Q: The target is riboflavin kinase from the Parcubacteria group: MKSTYTGIVQKGIKRGQALGFPTANISLDDHAVSGIYAARVALEGKEYSAAAFVDHERKVLEAHVLDFSGDLYGKEITIELLQKIRDNKKFENDNALRAAIADDVARIRAYFQNV

The starting binder is an antibody Fv: VH: EVQLVESGGGLVQPGGSLRLSCAASGYTYSKYEMHWVRQAPGKGLEWVGMIGMYDGITRFNPNFKDRFTISADTSKNTAYLQMNSLRAEDTAVYYCATELQLVNTIAYWGQGTLVTVSS VL: DIQMTQSPSSLSASVGDRVTITCKSSQSIYYHFFKMDLLAWYQQKPGKAPKLLIYWAFVLQSGVPSRFSGSGSGTDFTLTISSLQPEDFATYYCQQGLGYPRTFGQGTKVEIK

Computed backbone of the complex, before any changes:
């Protein structure tokens, strides 16, 4: 399985003025990749921990970059998938989806605290 | 366990300056954000600003941008709130706080330090 | 800025009562990456720092009793205490974590009747 993906950060979703969320997305044409991962983002010679999610509808690999508050738009980044946390699933209802995501985030937090 | 201890509060005259400190301990991981939140007597909570301990970048509530600055000494796991041109309405308990990673939610709070601005 | 409006400003209740507090944001606080509303609830007792009860609108923080629950989505959120206990008399705040500045509701004081 390919574990690294490089691309130019595309314009993300904005909500209101200057939300400041360190979210990046790059094009993804690898249909074999799915799920949510603990990841590493490389940008301008520095590395950051990240959560990564494959969005098949938008055909992007999206990352929430930890401990970063700068602007990622238009920059070249490399996303390395470190640990698959979960495959994509269908959920019966919104509560099941929300519970699964909360668990995913808890496991990603534990992964980086133990590294 | 994460612990946050504010210090530097006290009585100051209007127009004066004061520097608050927030010392963090119990972190095994150095990458976090330090927030300042204040509460005037009998009033609600007001977010003052934050600093990324990992990159030194700050964000401020626009109400304070010209009078307050936030800095950090990462070697001491300490953040600072420099308050200048103090006014009576700045009288408040000032809390430092950190948020849960990936959750964007303030979770760990210090005990607070009282700043009184009075003639 | 995203404004947070709580209702009621205060209420009186007895031990054992079901208590409901509402919070409304001036715009959606939904974060697409986690597919969650970034809404937190805090409890504060006089002379003490706030204590996190609930994050992401519905997730209980560790150590928080199960009588506390959160619900809602988009702009309308609710904190419920299913059976009020003596230690629950406090002021409650909602807070949004989506935008900067971070903003709190004005608070709801829960008093003994």
């Amino acid at each position: 399985m390919k574990s690294t993906y490089t691309g130019i950060v595309q314009k993300g979703i904005k909500r209101g003025q200057a939300l400041g969320f360190p979210t990046a997305n790059i094009s993804l044409d690898d249909h074999a990749v799915s799920g949510i991962y603990a990841a590493r983002v490389a940008l301008e010679g520095k590395e950051y921990s990240a959560a990564a999610f494959v969005d098949h509808e938008r055909k992007v690999l999206e990352a929430h970059v930890l401990d970063f508050s700068g602007d990622l738009y238009g920059k070249e980044i490399t996303i390395e998938l470190l640990q698959k946390i979960r495959d994509n699933k269908k959920f019966e209802n919104d509560n099941a989806l929300r519970a699964a995501i909360a668990d995913d985030v808890a496991r990603i937090r534990a992964y980086f605290q133990n590294v | 366990e994460v612990q946050l201890v504010e210090s530097g509060g006290g009585l100051v005259q209007p127009g004066g300056s004061l520097r608050l400190s927030c010392a963090a301990s119990g972190y095994t991981y150095s990458k976090y954000e330090m927030h300042w939140v204040r509460q005037a007597p009998g009033k609600g909570l007001e977010w003052v600003g934050m600093i990324g301990m990992y990159d030194g970048i700050t964000r401020f509530n626009p109400n304070f941008k010209d009078r307050f600055t936030i800095s950090a000494d990462t070697s001491k796991n300490t953040a600072y709130l420099q308050m200048n041109s103090l006014r009576a309405e700045d009288t408040a308990v000032y809390y430092c706080a950190t948020e849960l990673q990936l959750v964007n939610t303030i979770a760990y709070w210090g005990q607070g330090t009282l700043v009184t601005v009075s003639s | 800025d995203i404004q947070m409006t709580q209702s009621p400003s205060s209420l009186s209740a007895s031990v054992g009562d079901r208590v409901t507090i509402t919070c409304k944001s001036s715009q959606s606080i939904y974060y697409h990456f986690f597919k969650m509303d970034l809404l937190a609830w805090y409890q504060q007792k006089p002379g003490k720092a706030p204590k996190l009860l609930i994050y992401w609108a519905f997730v209980l923080q560790s150590g928080v009793p199960s009588r506390f629950s959160g619900s809602g989505s988009g702009t309308d959120f609710t904190l419920t205490i299913s059976s009020l206990q003596p230690e629950d008399f406090a002021t409650y705040y909602c807070q949004q974590g989506l935008g900067y500045p971070r903003t709190f509701g004005q608070g709801t004081k829960v008093e003994i009747k």

Where does it sit?

A: Its heavy chain (HC) meets the target's Asp67–Ser69 loop and Arg109. Its light chain (LC) covers Phe21, the strand carrying His64, and the helix around Ile101. Numbering is sequential along each chain. All structures and effects here are model predictions, untested by experiment.

Q: Round one makes the replacements LC Y31H and Y100G. Tyr31 in CDR-L1 contacts target Phe21 and hydrogen-bonds to His64; Tyr100 in CDR-L3 grazes Ala18. How does engagement change?

A: It is predicted to weaken sharply, with no reliable pose. Histidine's shorter reach may break the His64 bond, while glycine may loosen its loop.

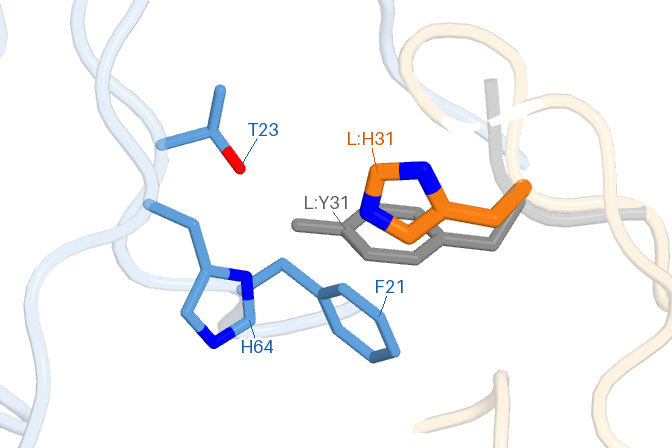
LC Y31H overlaid on the earlier pose near target Phe21 and His64, with the old side chain gray, the new orange and the target blue. Each close-up shows one of several predicted models, with close polar atoms joined by dashes; a bond that most other predictions lack is treated as absent in the text.

Q: Next come LC F58M and G97S. Phe58 in CDR-L2 rests on target Arg98, and Gly97 in CDR-L3 brushes Phe21. Is binding enhanced?

A: No, predicted binding falls steeply and placement becomes uncertain. Methionine may support arginine less well than a flat ring does.

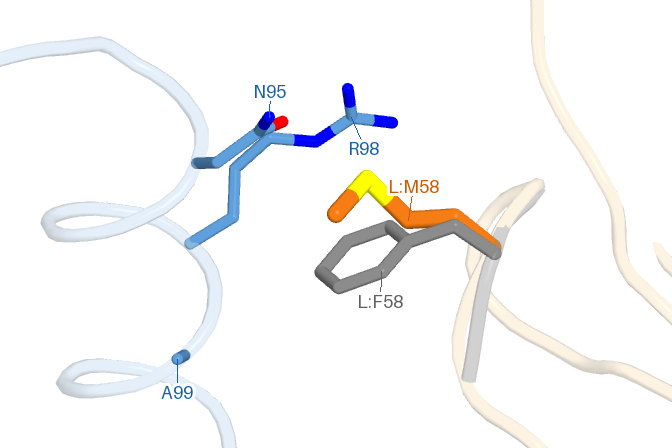
LC F58M overlaid on the earlier pose near target Arg98.

Q: HC Lys31 in CDR-H1 touches target Asp67, while Leu102 in CDR-H3 nestles among His64, Leu66, Val105, Ile108 and Arg109. Should I expect a boost from HC K31M with L102N?

A: No, expect a large decline, without a dependable pose. Polar asparagine probably suits that greasy pocket poorly, and methionine removes a favorable charge beside Asp67.

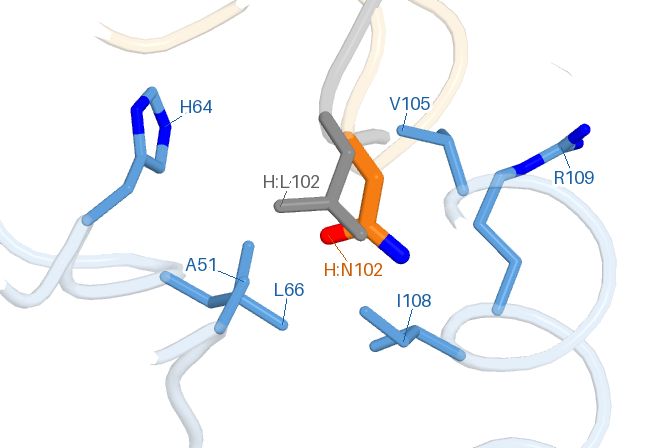
HC L102N overlaid on the earlier pose near target Leu66, Val105 and Ile108.

Q: HC Asn104 in CDR-H3 and LC Tyr31 both touch target Phe21. Do HC N104T and LC Y31F make binding poorer or stronger than in the parent sequence, the best so far?

A: Much poorer, the model predicts, and no clear pose emerges. Phenylalanine lacks the hydroxyl for bonding to target His64, though threonine may also contribute.

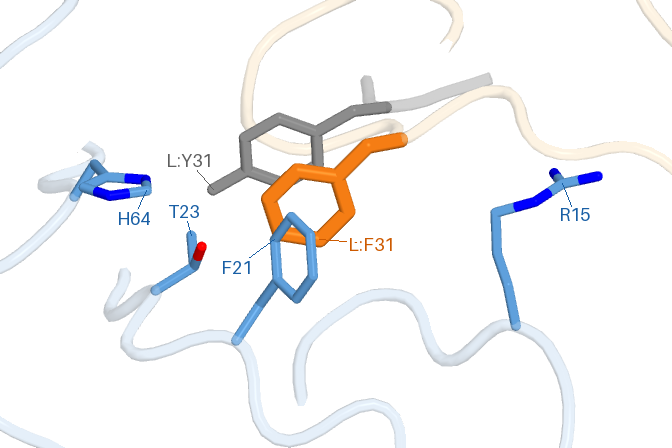
LC Y31F overlaid on the earlier pose near target Phe21 and His64.

Q: HC Asp55 in CDR-H2 hydrogen-bonds to target Ser69, and LC Tyr31 to His64. How would HC D55W with LC Y31L change engagement?

A: Predicted engagement weakens greatly, leaving the pose unresolved. Both replacements put hydrophobic groups in place of polar partners, a plausible cause.

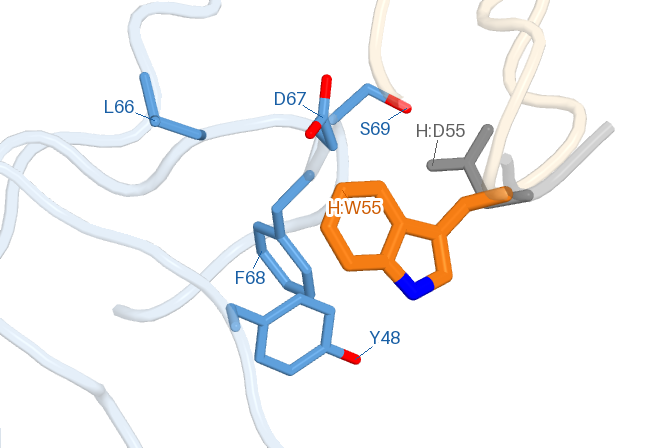
HC D55W overlaid on the earlier pose near target Phe68 and Ser69.

Q: LC Y31I and F34I replace CDR-L1 rings, the first at target Phe21 and His64, the second at Ile101 and Val105. Do they enhance binding?

A: No, computed binding is far weaker, with no trustworthy placement. Isoleucine may be too short to cover either surface.

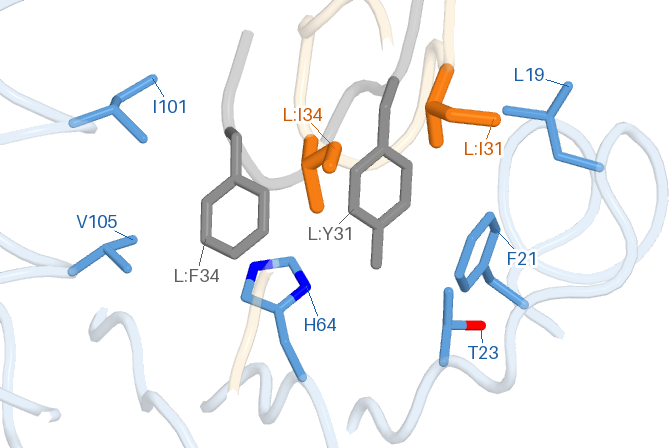
LC Y31I and F34I near target Phe21, His64, Ile101 and Val105.

Q: HC Met53 in CDR-H2 has no persistent target contact, and HC Asn104 leans on target Phe21. Should I expect a boost from HC M53R with N104D?

A: Yes, a large boost is predicted, and this becomes the parent sequence. Asp104 keeps Phe21 and gains a hydrogen bond to target His64, plausibly because carboxylate is a strong acceptor. Arg53 makes no lasting contact but could act indirectly. HC Tyr54 also shifts from target Asp67 toward Lys46 and Tyr48.

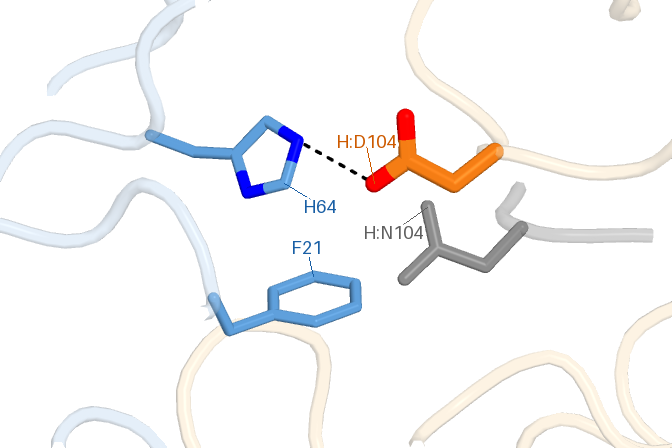
HC N104D beside target Phe21 and His64.

Q: HC Val103 in CDR-H3 skims target Val105 and Arg109. LC Tyr31 now bonds to both Thr23 and His64. Is binding poorer or stronger with HC V103N and LC Y31L?

A: Far poorer in the prediction, with no settled pose. Leucine cannot make those bonds, though asparagine might also disturb CDR-H3.

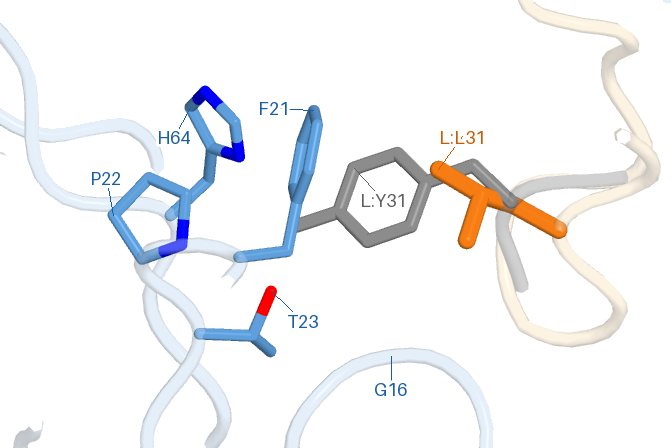
LC Y31L overlaid on the earlier pose near target Thr23 and His64.

Q: HC Leu100 in CDR-H3 lies against target Arg109, and LC Tyr31 spans Phe21, Thr23 and His64. What do HC L100F and LC Y31F do to engagement?

A: They are predicted to weaken it. HC Phe100 still meets Arg109. LC Phe31 touches Thr23 and His64 but loses the hydrogen bonds and Phe21, suggesting that the hydroxyl matters.

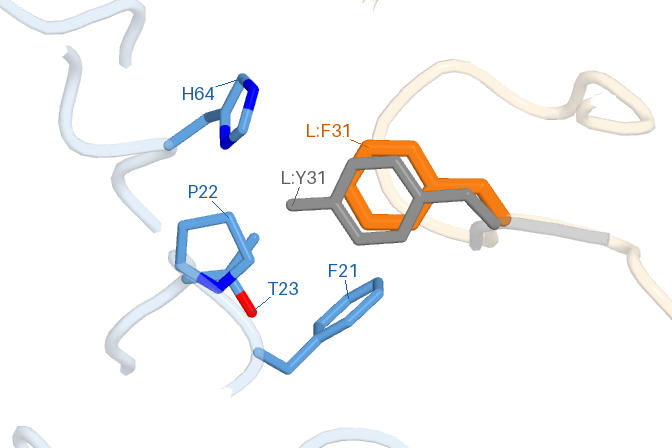
LC Y31F beside target Phe21, Thr23 and His64.

Q: HC Arg59 in CDR-H2 bonds to target Ser69's backbone; LC Met36 in CDR-L1 contacts Arg98 and Ile101. Does HC R59S with LC M36F enhance binding?

A: No, modelled binding drops heavily. Phe36 keeps methionine's partners, whereas HC Ser59 loses steady contact, so lost reach is the likelier cause.

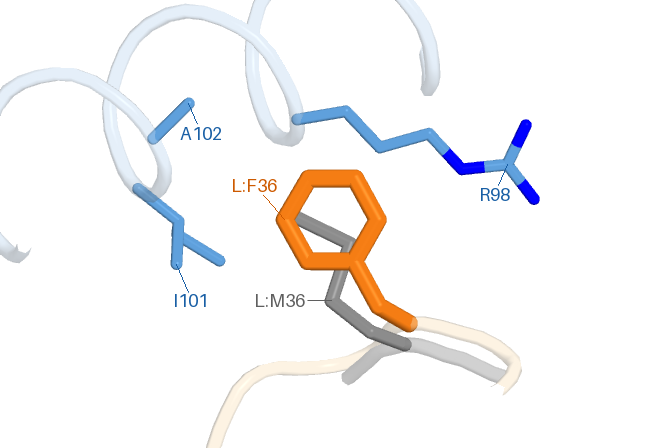
LC M36F beside target Arg98 and Ile101.

Q: HC Glu33 in CDR-H1 hydrogen-bonds to target Ser69, and LC Tyr100 just reaches Leu19. Should I expect a boost from HC E33N with LC Y100F?

A: Yes, a gain is predicted, and both carry forward. Asn33 rests against target Asp67 and Phe100 against Gly20, while HC Asp55 trades Ser69 for Lys46 and Tyr48. Removing a negative charge near Asp67 may help, though neither replacement is isolated.

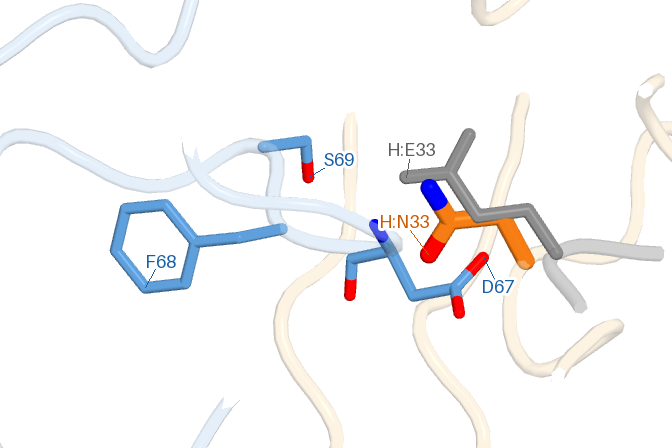
HC E33N beside target Asp67 and Ser69.

Q: HC Tyr54 in CDR-H2 covers target Lys46 and Tyr48 and bonds to Glu47's backbone; LC Gly97 grazes Phe21. Do HC Y54G and LC G97S make binding poorer or stronger?

A: Poorer, by prediction. Gly54 forms a backbone bond with target Asp67, HC Asp55 returns to Ser69, and LC Ser97 finds no stable partner. The new bonds apparently cannot make up for the ring.

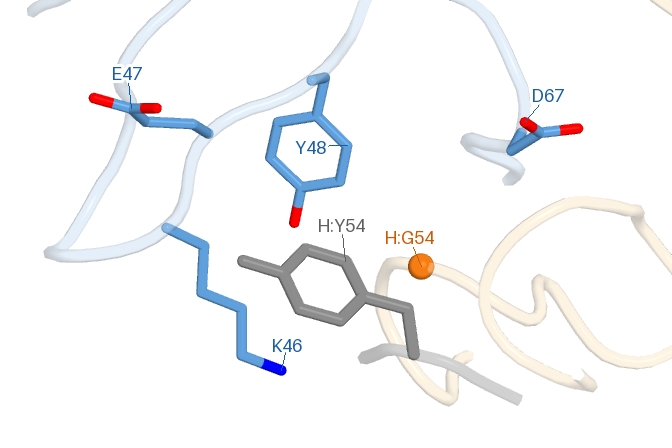
HC Y54G near target Lys46, Tyr48 and Asp67.

Q: HC Y54G now comes with LC F100Y, replacing the rings at target Lys46 and Tyr48 and at Gly20, respectively. How does engagement change?

A: It is predicted to weaken. Tyr100 only brushes target Leu19, and CDR-H2 rearranges as in the previous round, making Y54G the common suspect.

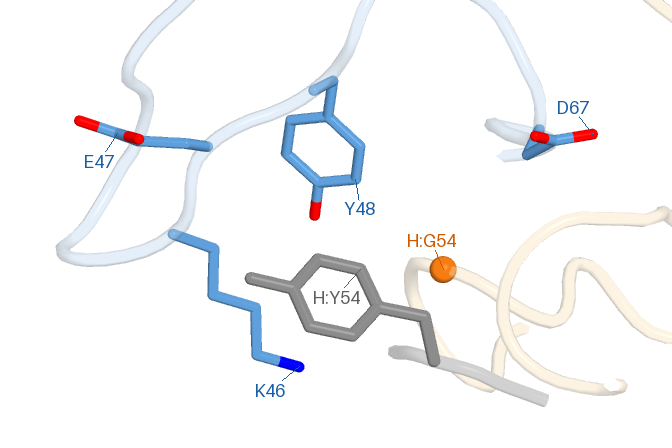
HC Y54G near target Lys46, Glu47, Tyr48 and Asp67.

Q: HC Asp55 touches target Lys46 and bonds to Tyr48, while LC Phe58 rests on Arg98. Does HC D55Y with LC F58P enhance binding?

A: No, predicted binding falls sharply, with no credible pose. Tyrosine may crowd the site and forfeits a charge beside Lys46; proline may distort CDR-L2.

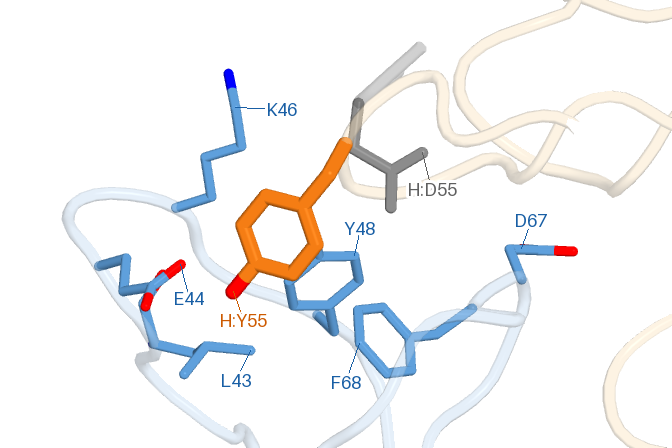
HC D55Y overlaid on the earlier pose near target Lys46 and Tyr48.

Q: In CDR-L3, LC Gly97 skims target Phe21, and Leu98 contacts Arg15 and Leu19. Should I expect a boost from LC G97K with L98M?

A: No, expect a decline. Lys97 has no regular partner, and Met98 only grazes target Ala18, Gly20 and Phe21, suggesting that leucine fits more snugly.

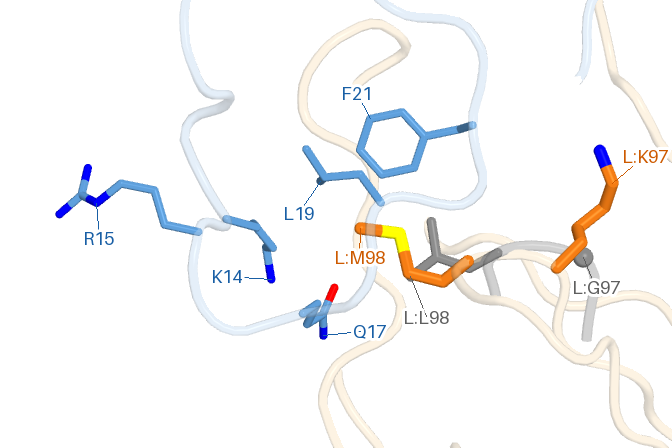
LC G97K and L98M near target Arg15, Leu19 and Phe21.

Q: Which design is best overall?

A: The one carrying HC E33N, M53R and N104D with LC Y100F: VH: EVQLVESGGGLVQPGGSLRLSCAASGYTYSKYNMHWVRQAPGKGLEWVGMIGRYDGITRFNPNFKDRFTISADTSKNTAYLQMNSLRAEDTAVYYCATELQLVDTIAYWGQGTLVTVSS VL: DIQMTQSPSSLSASVGDRVTITCKSSQSIYYHFFKMDLLAWYQQKPGKAPKLLIYWAFVLQSGVPSRFSGSGSGTDFTLTISSLQPEDFATYYCQQGLGFPRTFGQGTKVEIK

It is predicted to bind far better than the start, with moderate confidence in its interface.

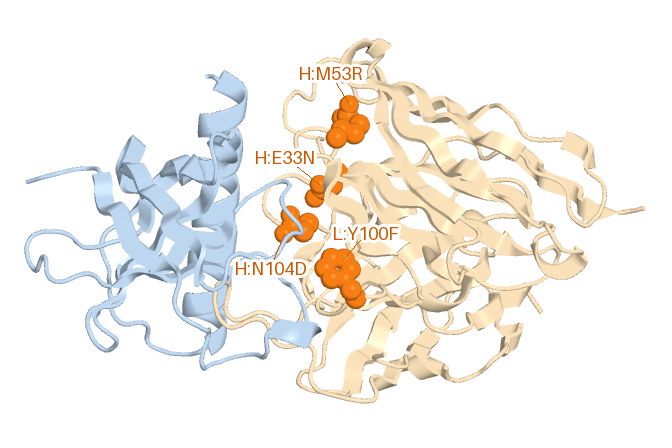
The final complex, with the target pale blue, the binder pale orange and changed side chains as orange spheres.

Q: What does this target want from a binder?

A: Every round pairs replacements, so individual preferences are inferred. The predictions favor polar partners for target His64, namely LC Tyr31 and HC Asp104, amid hydrophobic packing: HC Leu102 against Leu66, Val105 and Ile108, and LC Phe33 over the neighboring strands. They favor rings at LC 34 and 58 against the helix, and LC Leu98 and Phe100 along the Leu19–Gly20 loop.

Around target Asp67 they favor neutral HC Asn33, with long Arg59 reaching Ser69's backbone and Tyr54 and Asp55 facing Lys46 and Tyr48. They argue against replacing LC Tyr31 or Gly97, making HC 102 polar, shrinking HC 54 or 59, or putting a bulky ring at HC 55.